Substitutions in an antibody Fv modelled against a DUF2283 protein

A single tyrosine lay among the acidic and hydrophobic side chains of the binding site, a patch of strands and loops on a bacterial DUF2283 domain-containing protein. All structures and outcomes here were computed rather than measured, with each effect on binding judged from a predicted complex.

Target: MKDFKVIYDEEEDILYIAKEGKEEEVVELSPGVNVELDSSGKLIGIELFNASAILKDVIEPLDKRIKAA

Starting Fv: VH: QVQLVQSGGGVVQPRRSLRLSCAASGFTFSDYVMHWVRQAPGKGLEWVAVISYDGSEKYYADSVKGRFTVSRDNSKNTLYLQMNSLRAEDTSVYYCARQSGMRPSKSPLGIRLATWGQGTLVTVSS VL: QPVLTQPPSASGSPGQRVTISCSGSSSYSERAAVNWYQQLPGTAPKLLIYSNNYRASGVPDRFSGSKSGTSASLAISGLQSEDEAVYYCAAADSSVPGGVVFGGGTKLTVL

This is the structural model for those sequences.
């Protein structure tokens, strides 16, 4: 059974979330967000540029909600 | 810190063999795709070979296919290039380089070689 | 496989802005993202720009990349003597997984 791996490249600030598979197509969903698809159109990978900025946009709002309680 | 330290270069006669090594440290080597890129004296960069994170996929430039073999030992954090049937035109500085991602790709969205070894000179002369 | 064409040389004075072009030879080049590498004398290449316009870690803001159609450009503003190097553009080779095509390189001289 193949599971997704999470790989953070600290040197380039790139988050890569992927599983084993043969890539057929890569699609840019938005600037800095790429997805890898196999021949069936199934997701086998996600690549996020500037990942620390994206994580900050999630973590900071969540932290504010926790503290307001 | 992320490092790739190369060894195994030298002067060798045509039709002989040589094995290059690239030792990795500062990152989880088994998570990354690895490449070999070469540069002939006074010339530009030429891609040579790629190997997937687990060694299951290997691809080569036409100029070296059938003569060169890329391999890796993830337990030793080491990438190799076995060069057989060497020719004068193989004379180059050989670089290893790390790619982000698990797999070799033909995607037009690019291949990033962010970390490079220091290079090792291979001279093939008769 | 695409061919990436760069001027063999470029020059500028300290503080000026210089641009280096990279032209693709095929329709694939319209879709192909361009990376830029800097090679200082006697050193390994260093990734400078990836995916057309993203700066690699530690690369100053005065380096920028852009792409329009089959043509990409590297711009260096506030030129400094340490920018004297050979600059390579690169794109994925459509014919082989993991394959990379490099341009011929542009030698930048800082006068």
């Amino acid at each position: 059974m193949k599971d997704f791996k999470v790989i953070y490249d600290e040197e380039e600030d790139i988050l890569y979330i992927a599983k084993e598979g043969k890539e057929e197509e890569v699609v840019e969903l938005s600037p800095g967000v790429n997805v890898e698809l196999d021949s069936s159109g199934k997701l086998i990978g996600i690549e996020l540029f500037n990942a620390s900025a994206i994580l900050k946009d999630v973590i900071e709002p969540l932290d504010k909600r926790i503290k307001a309680a | 810190q992320v490092q790739l330290v190369q060894s195994g270069g030298g002067v060798v006669q045509p039709r002989r063999s040589l094995r290059l090594s690239c030792a990795a440290s500062g990152f989880t080597f088994s998570d990354y795709v690895m490449h070999w890129v070469r540069q002939a004296p006074g010339k530009g960069l030429e891609w040579v070979a790629v190997i997937s994170y687990d060694g299951s996929e290997k691809y080569y430039a036409d100029s070296v296919k059938g003569r060169f073999t890329v391999s890796r030992d993830n337990s030793k954090n080491t990438l190799y290039l076995q060069m057989n049937s060497l020719r004068a035109e193989d004379t180059s500085v050989y670089y290893c380089a790390r790619q982000s991602g698990m797999r070799p790709s033909k995607s037009p969205l690019g291949i990033r070689l962010a970390t490079w070894g220091q290079g090792t000179l291979v001279t093939v002369s008769s | 496989q695409p061919v990436l064409t760069q001027p063999p040389s470029a020059s500028g004075s300290p503080g000026q802005r210089v641009t280096i072009s990279c032209s693709g030879s095929s329709s694939y080049s319209e879709r192909a993202a361009v990376n830029w590498y800097q090679q200082l004398p006697g050193t390994a290449p260093k990734l400078l720009i990836y995916s057309n316009n993203y700066r690699a870690s530690g690369v100053p803001d005065r380096f920028s990349g852009s792409k329009s159609g089959t043509s990409a450009s590297l711009a260096i503003s506030g030129l400094q003597s340490e920018d004297e190097a050979v600059y390579y553009c690169a794109a994925a080779d459509s014919s082989v997984p993991g394959g990379v095509v490099f341009g011929g390189g542009t030698k930048l001289t800082v006068l």

Binder residues carry the prefix H: (heavy chain) or L: (light chain), and target residues have none. Numbering runs sequentially along each chain. Each mutant was made from, and compared with, the incumbent, the best design up to that point.

1. Swapping H:Tyr53 to Asp in CDR-H2 and L:Ser57 to Asp in CDR-L2 gave a lower-ranking mutant. The tyrosine had hydrogen-bonded to Glu20, and the serine to Glu11 and Glu12 through backbone atoms. No reliable pose emerged, but both new carboxylates would have faced acidic loops, making repulsion plausible.

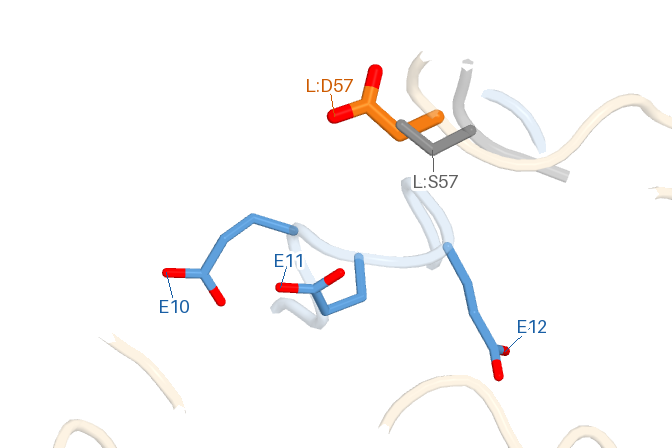
L:Ser57 to Asp near Glu10, Glu11 and Glu12, with the old side chain gray, the new one orange and target residues blue. In every panel, a dashed line is a polar contact in that particular model; only those that persist from model to model count as bonds in the text.

2. With H:Ser30 to Glu in CDR-H1 and H:Gly101 to Phe in CDR-H3, the ranking was essentially unchanged. The serine had only grazed Lys5, and the glutamate found no steady partner. The phenylalanine packed against Tyr16, which the glycine had hardly reached, but H:Met102 lost Ala18 and Glu20, perhaps cancelling the gain. The starting design remained the incumbent.

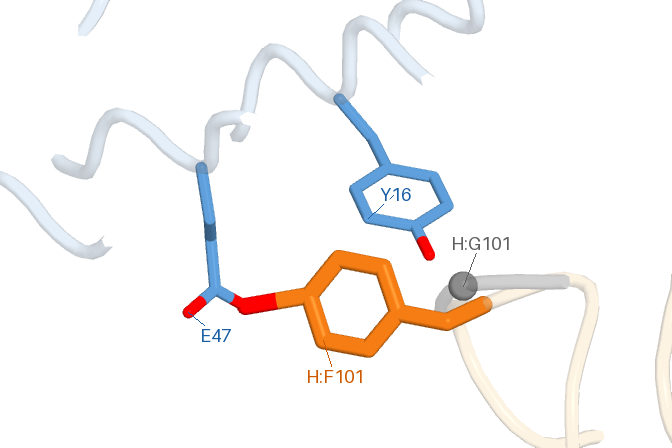
H:Gly101 to Phe beside Tyr16 and Glu47.

3. The CDR-H3 swaps H:Leu109 to Tyr and H:Ala114 to Asn left the modelled interface about level. The tyrosine kept the leucine's packing on Val26 and Glu28 but not on Val27 or Asn34. Where the alanine had simply rested on Glu12, the asparagine hydrogen-bonded to it and to Asp9. Gains and losses may have balanced, and neither swap was kept.

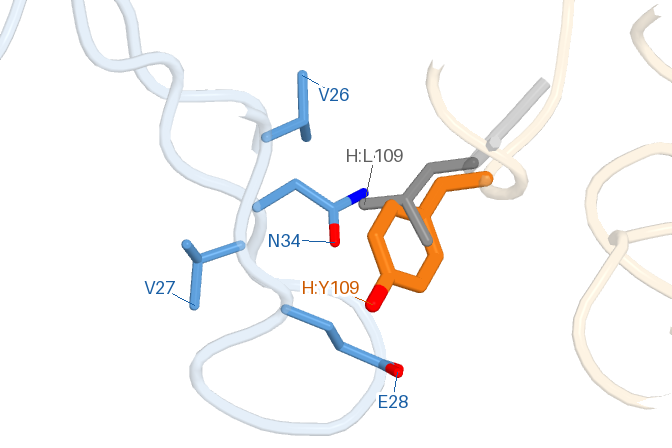
H:Leu109 to Tyr with Val26, Val27, Glu28 and Asn34.

4. Combining H:Gly101 to Glu with H:Arg103 to Gly, both in CDR-H3, produced a much weaker predicted binder. The arginine had formed a salt bridge with Glu36, hydrogen-bonded to Tyr16 and the backbone of Lys19 and Gly21, and packed on Glu23 and Ile44. The mutant could not be placed with confidence. Glycine could replace none of those side-chain interactions, and the glutamate added negative charge near Glu47.

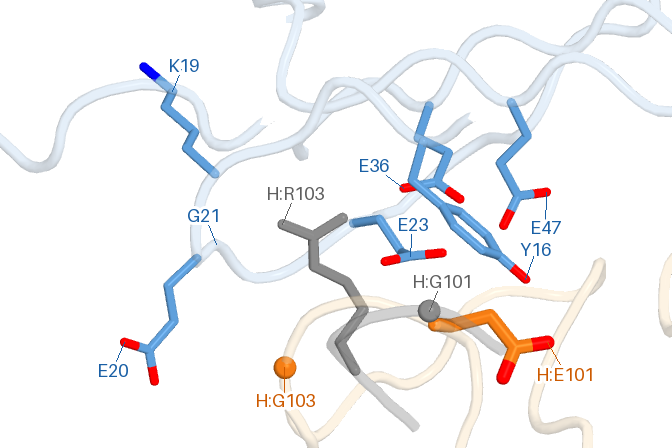
H:Arg103 to Gly and H:Gly101 to Glu among Tyr16, Glu36 and Glu47.

5. The conservative pair H:Tyr53 to Phe and H:Arg103 to Lys ranked lower. Phenylalanine lacked the hydroxyl for bonding to Glu20. Lysine retained the charge but not the flat guanidinium group, which can donate hydrogen bonds in several directions. With no dependable pose, either loss could have been responsible.

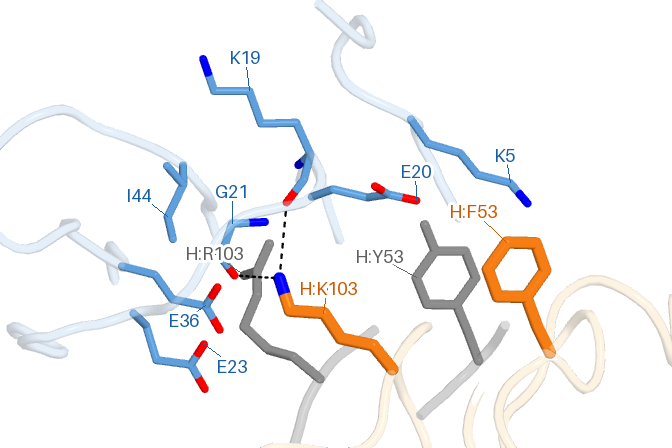
H:Arg103 to Lys and H:Tyr53 to Phe near Glu20, Gly21 and Glu36.

6. After H:Tyr32 to Glu in CDR-H1 and L:Tyr50 to His in the framework, the modelled interface deteriorated. H:Tyr32 had lightly touched Ile7, Tyr8 and Asp9, while L:Tyr50 had packed on Ile14 and Phe49. The pose was uncertain, but an acid beside Asp9 and a smaller, more polar ring on a hydrophobic patch both seemed poor matches.

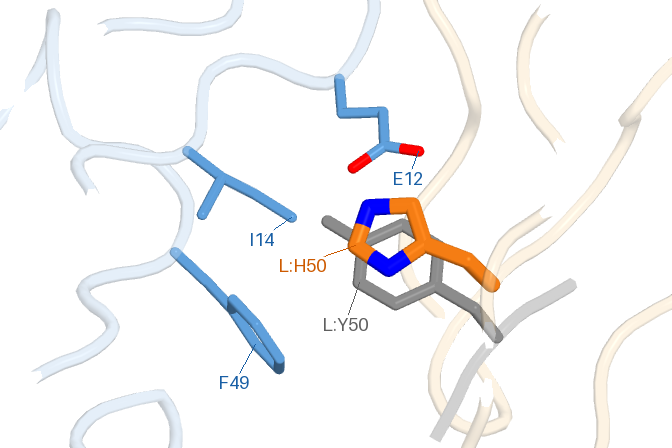
L:Tyr50 to His by Glu12, Ile14 and Phe49.

7. The mutant carrying H:Ser100 to His and H:Arg112 to Phe, both in CDR-H3, ranked higher and became the incumbent. The histidine packed on Ile14, which the serine had only brushed. The phenylalanine preserved the arginine's packing on Ile14 and Phe49 while giving up its salt bridge to Glu47. Covering this hydrophobic patch with rings apparently outweighed that loss, although the swaps were not tested separately.

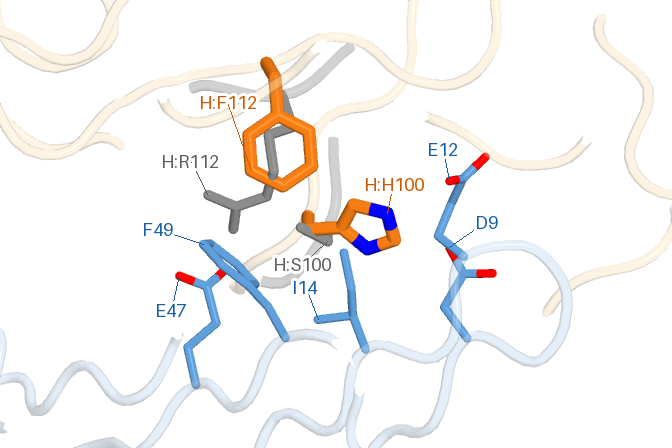
H:Ser100 to His and H:Arg112 to Phe around Ile14, Glu47 and Phe49.

8. H:Tyr53 to Ile with H:Gly101 to Tyr was expected to bind more weakly. The isoleucine lost the bond to Glu20 and had no lasting target contact. The new tyrosine packed on Tyr16 and hydrogen-bonded to Glu47, but H:His100 left Ile14 and H:Met102 left Ala18. As in mutant 2, a ring at H:101 seemed to gain contacts at its neighbors' expense.

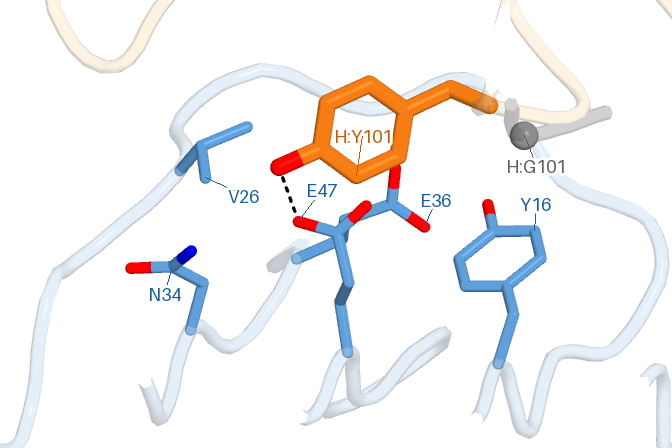
H:Gly101 to Tyr beside Tyr16, Glu36 and Glu47.

9. Swapping H:Met102 to Phe in CDR-H3 and L:Ala56 to Asn in CDR-L2 improved the modelled interface, and both were carried forward. The phenylalanine retained the methionine's packing on Met1, Ile7, Tyr16 and Ala18, extended it to Lys5 and Lys19, and bonded to Tyr16 through its backbone. A broad ring probably suited this largely nonpolar surface. The asparagine, like the alanine, made only marginal contact. Elsewhere, H:Tyr32 gained a hydrogen bond to Asp9 and H:Arg98 a salt bridge to Glu12, so the benefit may have been partly indirect.

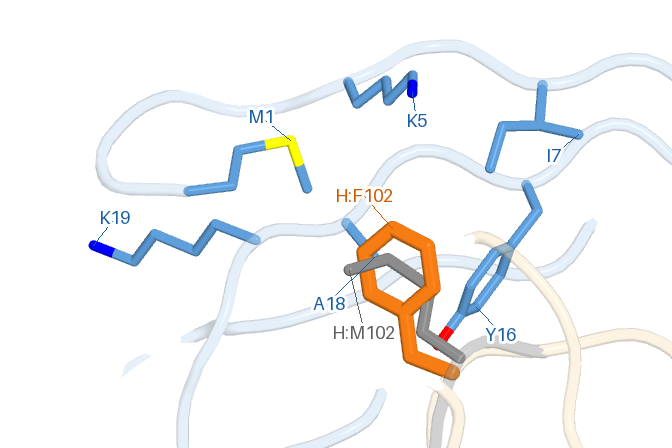
H:Met102 to Phe among Lys5, Ile7, Tyr16, Ala18 and Lys19.

10. The adjacent CDR-H3 swaps H:Arg103 to Leu and H:Pro104 to Ser lowered the ranking sharply. No trustworthy pose was obtained. Leucine could offer neither the salt bridge to Glu36 nor the bonds to the Lys19 and Gly21 backbone. The proline had scarcely met Glu23, but its removal may have loosened the loop.

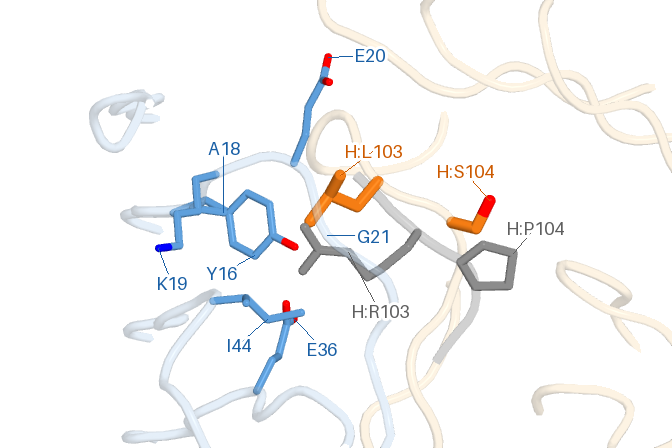
H:Arg103 to Leu and H:Pro104 to Ser near Lys19, Gly21 and Glu36.

11. A far weaker binder was predicted for H:Tyr32 to Leu with H:Ser105 to Ile in CDR-H3. The tyrosine had packed on and hydrogen-bonded to Asp9, whereas the serine had only skimmed Glu23 and Val26. The mutant's placement was unresolved, but both swaps put nonpolar groups in place of hydroxyls near acids, which may have been costly.

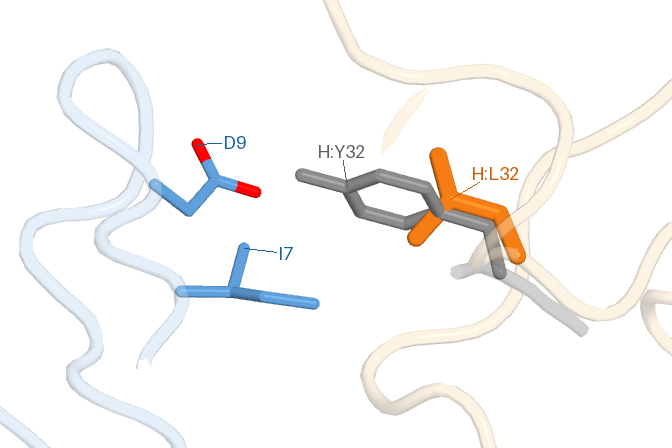
H:Tyr32 to Leu next to Ile7 and Asp9.

12. H:Phe112 to Ile together with L:Tyr54 to Trp in CDR-L2 ranked below the incumbent. The isoleucine lost Phe49 and hardly reached Ile14, suggesting that a branched aliphatic side chain could not span the patch. The tryptophan kept the tyrosine's packing on Phe49 and Asn50 and added Gly32. Farther away, H:Phe102 lost its bond to Tyr16 and H:Arg103 its bond to Gly21.

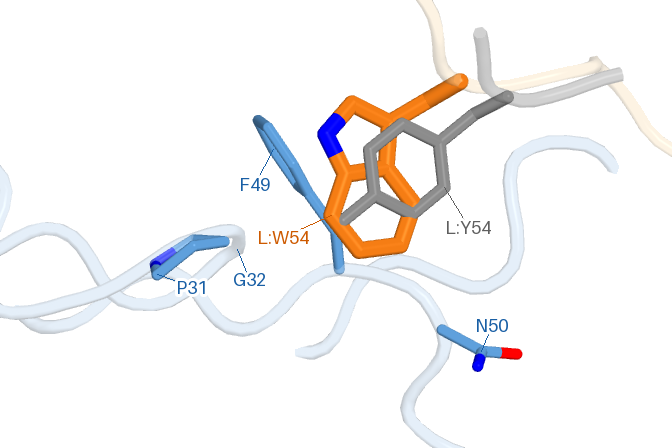
L:Tyr54 to Trp with Gly32, Phe49 and Asn50.

13. With H:Arg103 to Glu and H:Ala114 to Lys, the modelled interface deteriorated severely. No convincing pose remained. The charge reversal would have set an acid against Glu36, the arginine's former partner. A lysine might have complemented Glu12, on which the alanine had packed, but any such benefit was not enough.

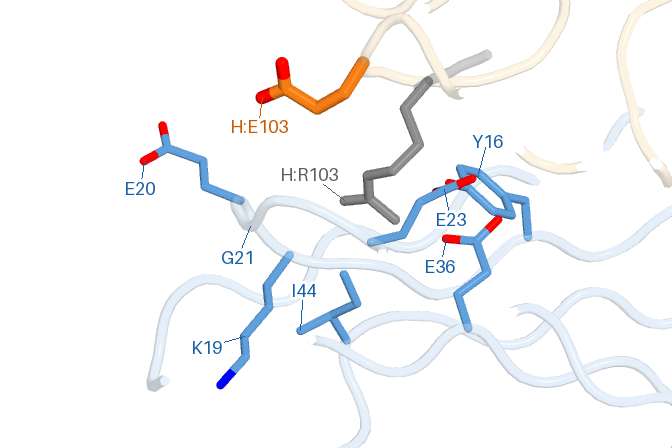
H:Arg103 to Glu near Tyr16, Glu23 and Glu36.

14. The CDR-H3 pair H:Arg103 to His and H:Lys106 to Tyr ranked far lower. Histidine, shorter and mostly uncharged, was unlikely to link Glu36 with the Lys19 and Gly21 backbone as arginine had. The lysine's hydrogen bonds to Glu23 were also at stake, and the unreliable pose left the causes unresolved.

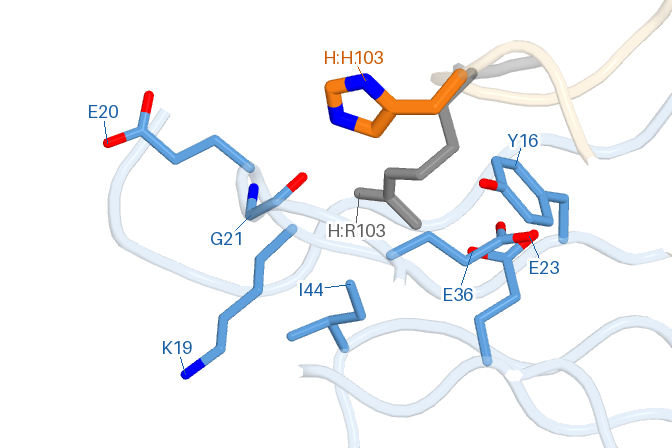
H:Arg103 to His, laid onto the earlier design's pose, near Lys19, Gly21 and Glu36.

15. L:Tyr50 to Phe with L:Ser57 to Gly was expected to be a stronger binder and took over as the incumbent. The phenylalanine stayed on Ile14 and Phe49, and packed on Glu12 in place of the tyrosine's hydrogen bond to that residue's backbone. The glycine gave up the serine's packing on Glu11 but kept the backbone-to-backbone bond, and L:Asn56 now packed on and hydrogen-bonded to Glu11. Removing these hydroxyls may have let the light chain settle against the acidic loop.

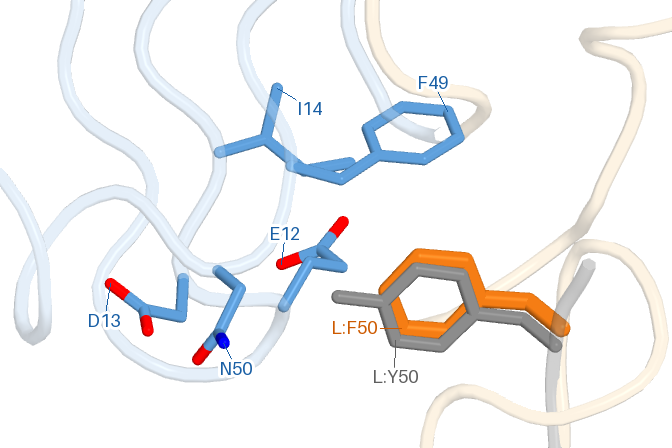
L:Tyr50 to Phe beside Glu12, Ile14 and Phe49.

16. The ranking fell steeply with H:Tyr53 to Arg and H:Phe102 to Leu. The arginine formed a salt bridge with Glu20, by then only grazed by the tyrosine. The leucine held Tyr16 and Ala18 but lost Lys5, Ile7 and Lys19. H:Arg98 also lost its salt bridges to Asp9 and Glu12, and H:Phe112 came off Phe49. A peripheral charge pair apparently could not offset this thinner central contact.

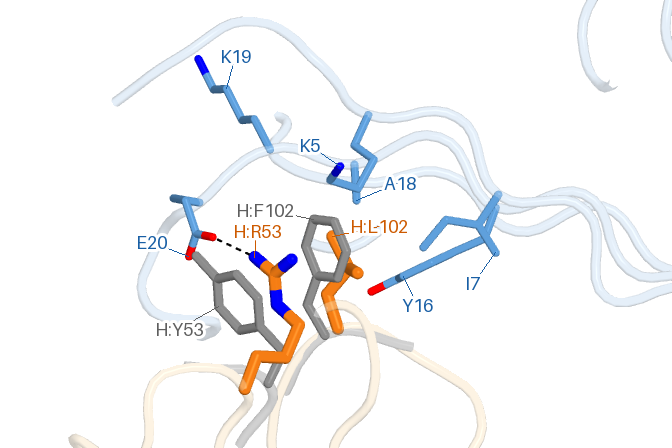
H:Phe102 to Leu and H:Tyr53 to Arg with Lys5, Ile7, Tyr16 and Glu20.

17. H:Tyr59 to Glu in CDR-H2 plus H:Arg103 to Ala gave a much weaker predicted binder. Neither side chain at H:59 made steady contact in these models. The alanine merely brushed Tyr16, Gly21 and Glu36, leaving the arginine's polar partners unserved, and H:Phe102 lost its bond to Tyr16. This pointed to the arginine's removal as the likelier cause, though an effect of the added acid was not excluded.

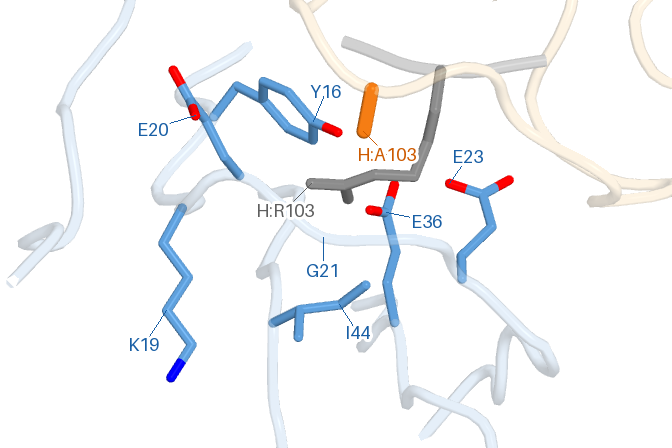
H:Arg103 to Ala among Tyr16, Gly21 and Glu36.

18. Swapping H:Tyr32 to Met and L:Phe50 to Leu made the modelled interface much worse. Methionine could not reproduce the tyrosine's hydrogen bond to Asp9, and leucine offered less surface to Glu12, Ile14 and Phe49. These explanations remained tentative because no pose was well supported.

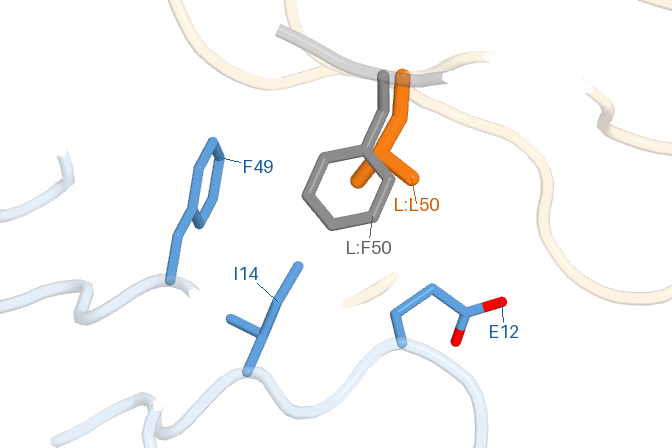
L:Phe50 to Leu by Glu12, Ile14 and Phe49.

Mutant 15 was the best design overall. It ranked far above the start, and its interface was predicted with moderate confidence. It carried H:Ser100 to His, H:Met102 to Phe, H:Arg112 to Phe, L:Tyr50 to Phe, L:Ala56 to Asn and L:Ser57 to Gly.

Final Fv: VH: QVQLVQSGGGVVQPRRSLRLSCAASGFTFSDYVMHWVRQAPGKGLEWVAVISYDGSEKYYADSVKGRFTVSRDNSKNTLYLQMNSLRAEDTSVYYCARQHGFRPSKSPLGIFLATWGQGTLVTVSS VL: QPVLTQPPSASGSPGQRVTISCSGSSSYSERAAVNWYQQLPGTAPKLLIFSNNYRNGGVPDRFSGSKSGTSASLAISGLQSEDEAVYYCAAADSSVPGGVVFGGGTKLTVL

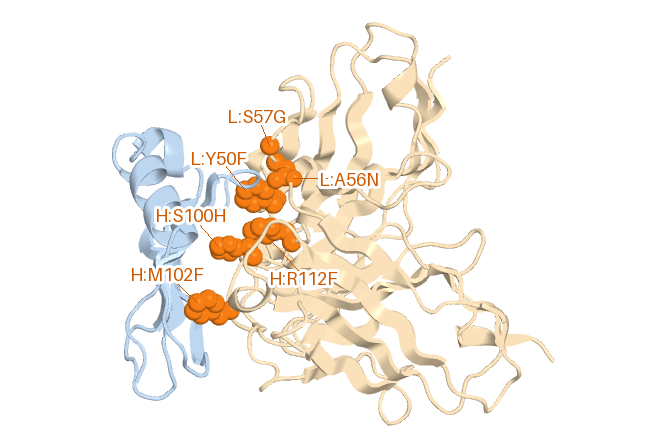
The final complex, with the target pale blue, the binder pale orange and side chains that differ from the start as orange spheres.

Because swaps came in pairs, the preferences at single positions were inferred. The predictions favored arginine at H:103, linking Glu36, Tyr16 and the backbone of Lys19 and Gly21; every mutant that replaced it ranked lower, even with lysine. They also favored aromatic cover for the hydrophobic surfaces: H:Phe102 over Ile7, Tyr16 and Ala18, and H:Phe112 and L:Phe50 over Ile14 and Phe49, with H:His100 packing alongside and bonding to Asp9 and Glu47. The acidic stretch from Asp9 to Glu12 was best met by H:Tyr32, H:Arg98, L:Asn56 and the backbone of L:Gly57. Bulk at H:101 brought no net gain, and no mutant replacing H:Tyr53 was kept. The models argued against adding acids beside the target's carboxylates, and against trading the rings at H:32, H:102, H:112 or L:50 for aliphatic side chains.